Engineer: A phenylalanine at the end of a target helix sits amid the site covered by this 65-residue minibinder. The target is a bacterial OmpA-like domain-containing protein.

Target: MLRRALQQMVFFDYDMSEIRDDAASALRAKVDILRASPKVQLRIEGHADERGSTEYNLALGNRRAVAVRDFLTGFGLSESRFSVVSFGEERPLESGSDESAWSRNRRGQFVITAGANAINPGN

Starting binder: MSLFKKMKRLFQRIEKAGNMSPEDKEEFKALLREYKRLVKNGELSRNRAFTAKYIFKYYYKKYLQ

Analyst: Every structure and binding outcome here is predicted, and none is measured.

Engineer: In binder helix 1, F4 has no steady contact and K8 rests against target T73 and G74. Is F4L+K8S worth synthesizing for tighter binding?

Analyst: Likely yes. Predicted binding is far stronger, making this the running best. S8 hydrogen-bonds to the target's T73 backbone, and L4 grazes target D70 and G74. Serine may allow a closer fit, though the two effects are not separated.

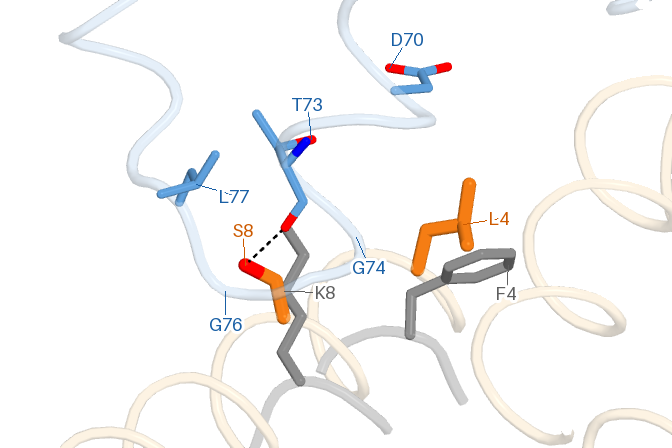
F4L+K8S near target D70, T73 and G74, with old side chains gray, new ones orange and target residues blue. In every panel, a dashed line is a polar contact in that particular model; the description keeps to bonds found in a majority of the models.

Engineer: Would S8H, replacing that hydrogen-bonding serine, leave binding any different?

Analyst: Yes, it is predicted to be far weaker, so S8 stays. Histidine loses the bond and lies against target G76, probably too bulky for serine's place.

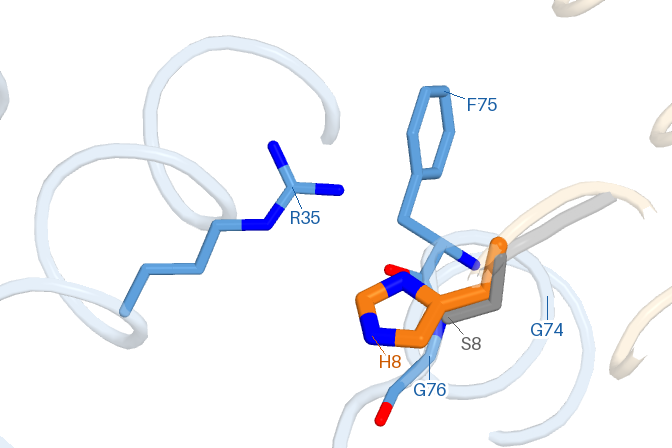
S8H near target G74, F75 and G76, with the old binder overlaid on the new pose.

Engineer: Binder L4 grazes the target, while R46 in helix 3 forms a salt bridge with target E18. Does L4A+R46I make the binder stick better?

Analyst: No, modelled binding is far worse, with no reliable placement of the binder. Losing the charge pair or leucine's bulk could be responsible.

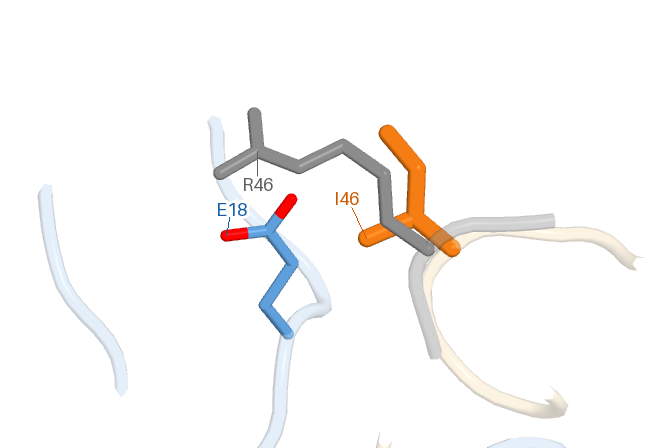
R46I beside target E18.

Engineer: N47 in binder helix 3 hydrogen-bonds to target S17 and I19 and touches E18 and A67. Does N47S weaken or strengthen the association?

Analyst: It strengthens it in the prediction and joins the running best. S47 keeps only the target E18 contact, while binder L4 settles against target D70. The lost hydrogen bonds make this hard to explain; perhaps a smaller residue seats better against this loop.

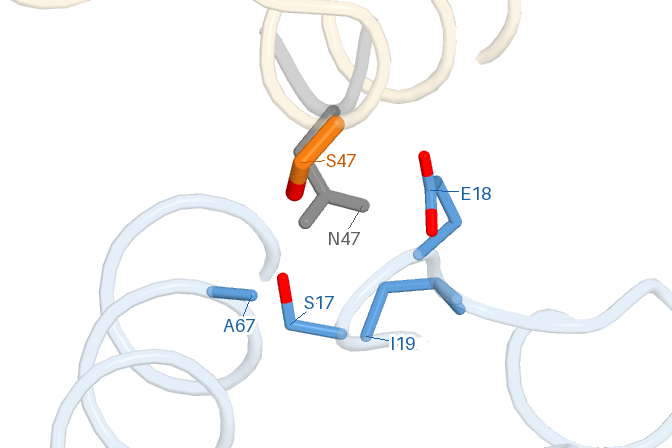
N47S among target S17, E18, I19 and A67.

Engineer: Binder I14 in helix 1 and K57 in helix 3 lack steady target contacts. Is I14V+K57R worth making?

Analyst: Probably not; predicted binding looks unchanged. Neither new residue engages the target, and neither is kept.

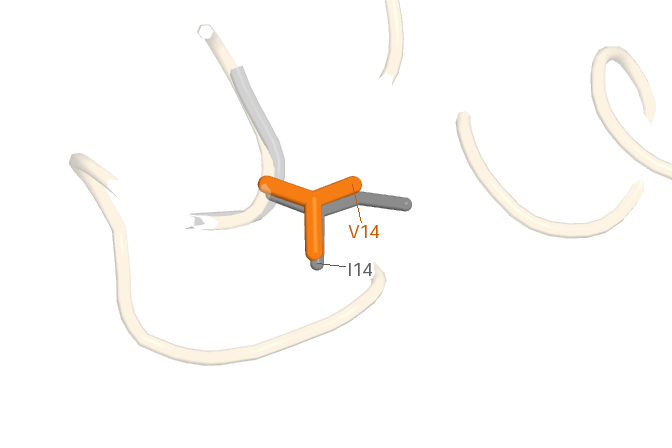
I14V, with no target residue close enough to draw.

Engineer: Binder E15 in helix 1 forms a salt bridge with target R35, and T51 in helix 3 touches target F71. Would E15N+T51I bind any differently?

Analyst: Yes, more strongly by prediction, and this candidate becomes the running best. N15 still touches target R35 and hydrogen-bonds to the F75 backbone, while I51 spans target A67, D70 and F71. Binder Y59 loses a hydrogen bond to target R35. Wider nonpolar packing, the backbone bond or both may explain the gain.

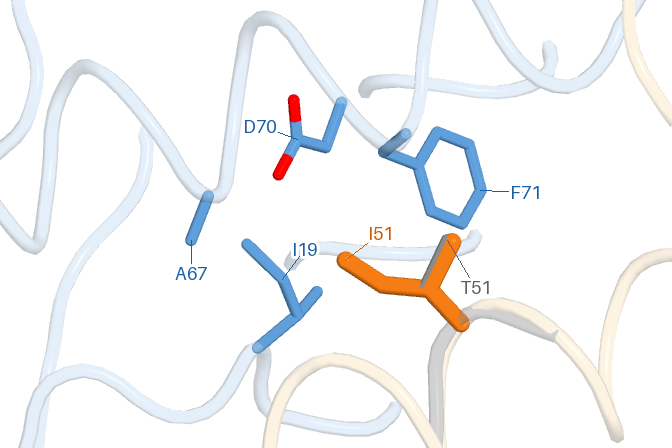
T51I among target I19, A67, D70 and F71.

Engineer: Next to binder I51, F50 lies against target I19 and A24. Does F50I+I51V improve the grip?

Analyst: No, computed binding is worse. I50 touches target E18 instead, and V51 no longer reaches target A67. Binder Y54 gains a hydrogen bond to target D21 but leaves F75. The smaller pair probably covers the hydrophobic patch less well.

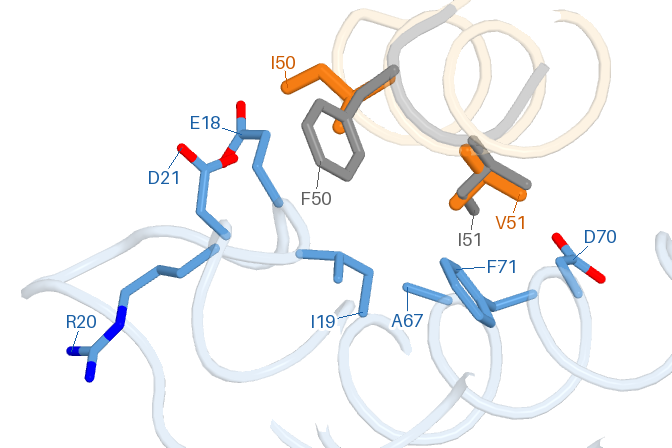
F50I+I51V near target E18, I19, A67, D70 and F71.

Engineer: K29 in binder helix 2 has no stable target partner. Does K29R weaken or strengthen binding?

Analyst: Neither, as modelled. R29 also has no partner. The salt bridge from binder K5 to target E79 disappears without evident cost.

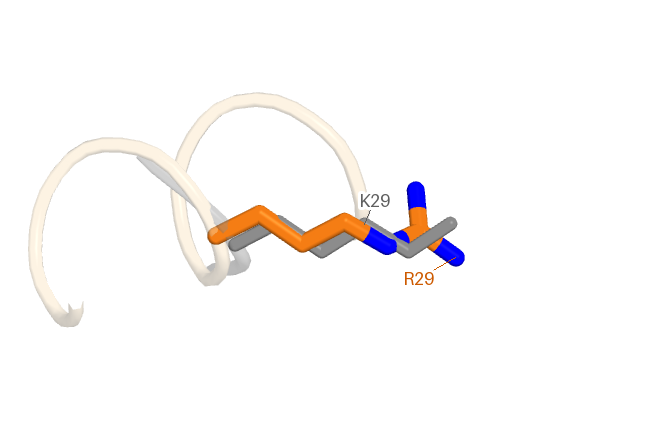
K29R, with no target residue in range.

Engineer: R48 in binder helix 3 makes no lasting contact. Does R48K merit synthesis?

Analyst: Probably not; expected affinity is about the same. K48 only brushes target D70, apparently too lightly to matter.

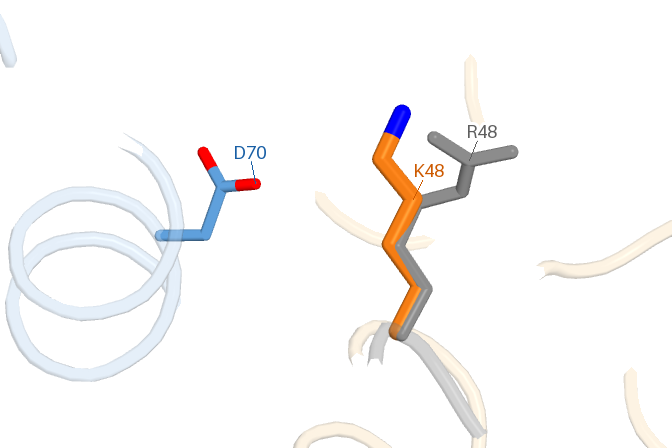
R48K beside target D70.

Engineer: Would R9K+I14V, at two helix 1 positions without steady target contacts, change binding?

Analyst: Essentially no, according to the prediction. Both conservative substitutions stay out of the interface, though binder K5 again loses its salt bridge.

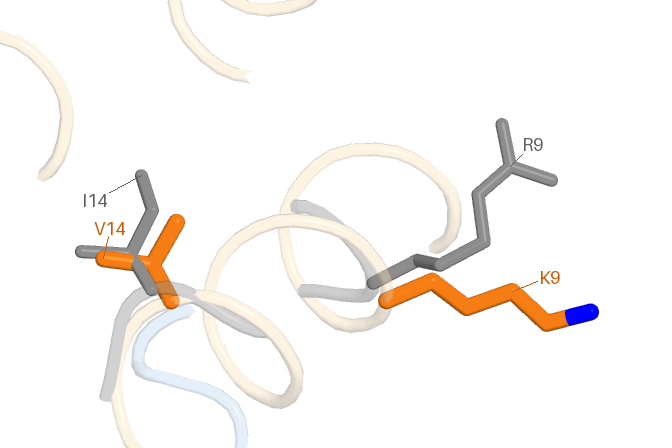
R9K+I14V, with no target residue near enough to show.

Engineer: Binder E26 in helix 2, like K57, does not engage the target. Does E26K+K57R help it stick?

Analyst: No, computed binding stays roughly where it is. Neither replacement finds a partner, which may be why even a charge reversal is tolerated.

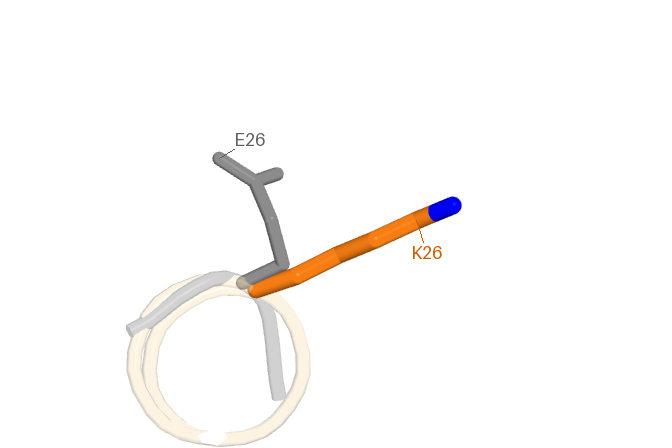
E26K, with no target residue nearby.

Engineer: Binder S8 bonds to the target's T73 backbone, and Q12, a helical turn along, rests on target G76. Does S8L+Q12T weaken or strengthen the association?

Analyst: It is predicted to weaken it greatly, leaving no trustworthy bound arrangement. As with histidine, I suspect crowding and a lost hydrogen bond at position 8, but Q12T may contribute.

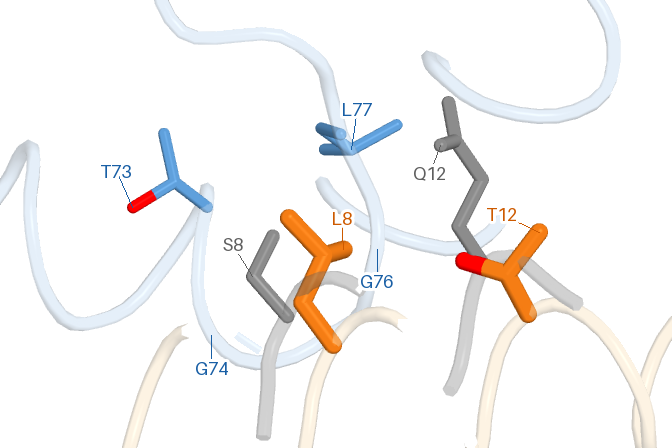
S8L+Q12T near target T73, G74, G76 and L77.

Engineer: Binder R46 and S47 both touch target E18. Is R46T+S47I worth synthesizing?

Analyst: No, it is expected to bind worse. T46 hardly reaches target E18, I47 contacts target S17 and E18, and binder F50 loses target A24. Removing positive charge near the glutamate could hurt, as could adding bulk against the loop.

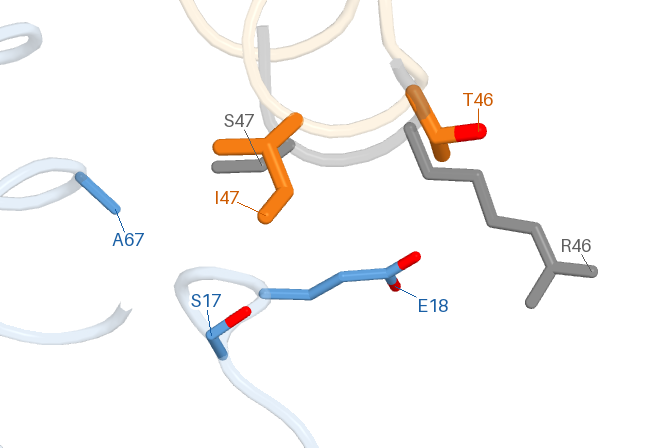
R46T+S47I near target S17, E18 and A67.

Engineer: Would E26K alone, at that noncontacting helix 2 position, bind differently from the running best?

Analyst: No, modelled binding is essentially the same. K26 makes no steady contact, consistent with the paired candidate.

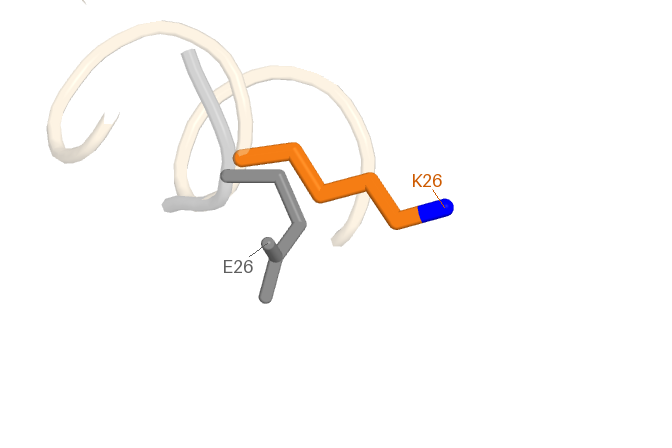
E26K, with no target residue close enough to appear.

Engineer: Binder Q12 touches target G76, while Y58 in helix 3 lies against target R28 and F75 and hydrogen-bonds to R28. Does Q12L+Y58F stick better?

Analyst: No, predicted binding stays about level. L12 and F58 preserve the packing, but that hydrogen bond goes, as do binder Y59's bond to the target F75 backbone and binder S47's contact with target E18. The Y58 hydroxyl seems dispensable, at least in this pairing.

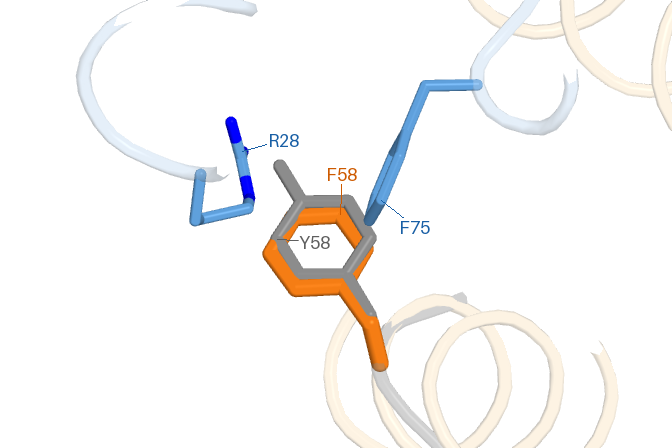
Y58F beside target R28 and F75.

Engineer: K53 in binder helix 3 has no steady contact. Does K53R weaken or strengthen binding?

Analyst: Neither, in the prediction. Arginine keeps the charge and likewise stays unengaged.

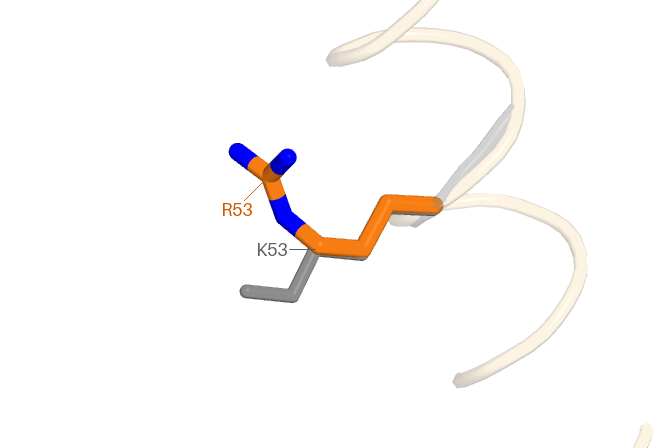
K53R, with no target residue within drawing range.

Engineer: Binder Y54 covers target A24, F71 and F75, and Y58 meets target R28 and F75. Is Y54H+Y58L worth making?

Analyst: No, predicted binding is far worse, and no dependable pose emerges. Replacing both tyrosine rings probably strips the cover from target F75, although neither substitution can be blamed individually.

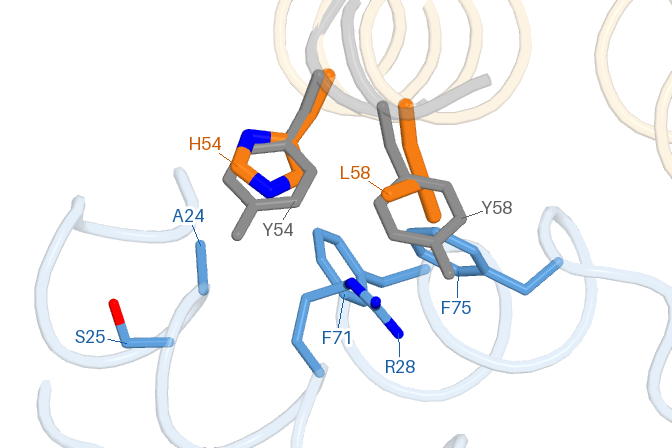
Y54H+Y58L near target A24, R28, F71 and F75.

Engineer: Would R9K alone, outside the contacts of binder helix 1, make any difference?

Analyst: Essentially none to computed binding. K9 finds no target partner, and binder K5's salt bridge again drops out without apparent penalty.

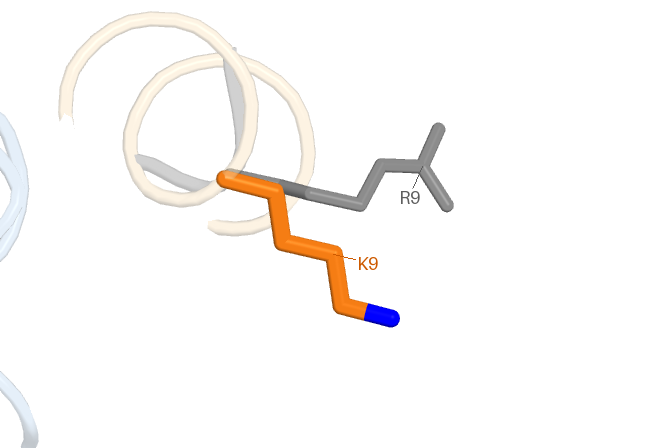
R9K, with no neighboring target residue to show.

Engineer: Which candidate is best overall?

Analyst: The one carrying F4L+K8S+E15N+N47S+T51I. It has a confidently modelled interface and is predicted to bind far better than the start.

Final binder: MSLLKKMSRLFQRINKAGNMSPEDKEEFKALLREYKRLVKNGELSRSRAFIAKYIFKYYYKKYLQ

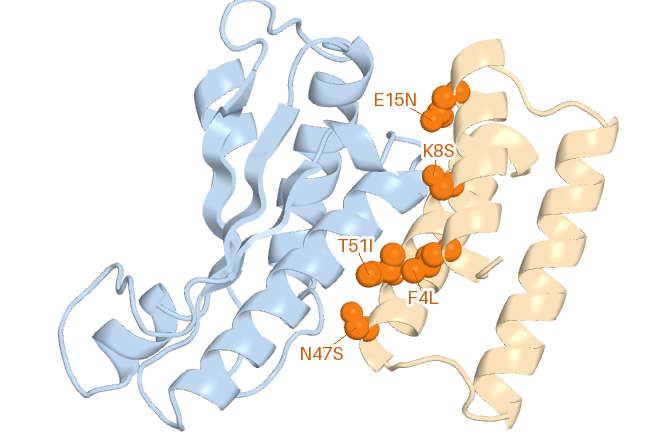
The final complex, with the target pale blue, the binder pale orange and side chains differing from the start as orange spheres.

Engineer: What does this target want from a binder?

Analyst: The predictions favor a large hydrophobic face on binder helix 3: F50 over target I19 and A24, I51 over target A67 and F71, and Y54, I55, Y58 and Y59 around target F75. At the edges they favor small residues, with S8 bonding to the target's T73 backbone and S47 beside target E18. Binder L4, N15 and R46 belong to the favored arrangement too, though their separate contributions are unresolved.

They disfavor bulk at binder position 8, and the paired substitutions that shrink 50 and 51, replace both tyrosines at 54 and 58, or remove R46. Swaps at positions outside the interface bring no predicted gain.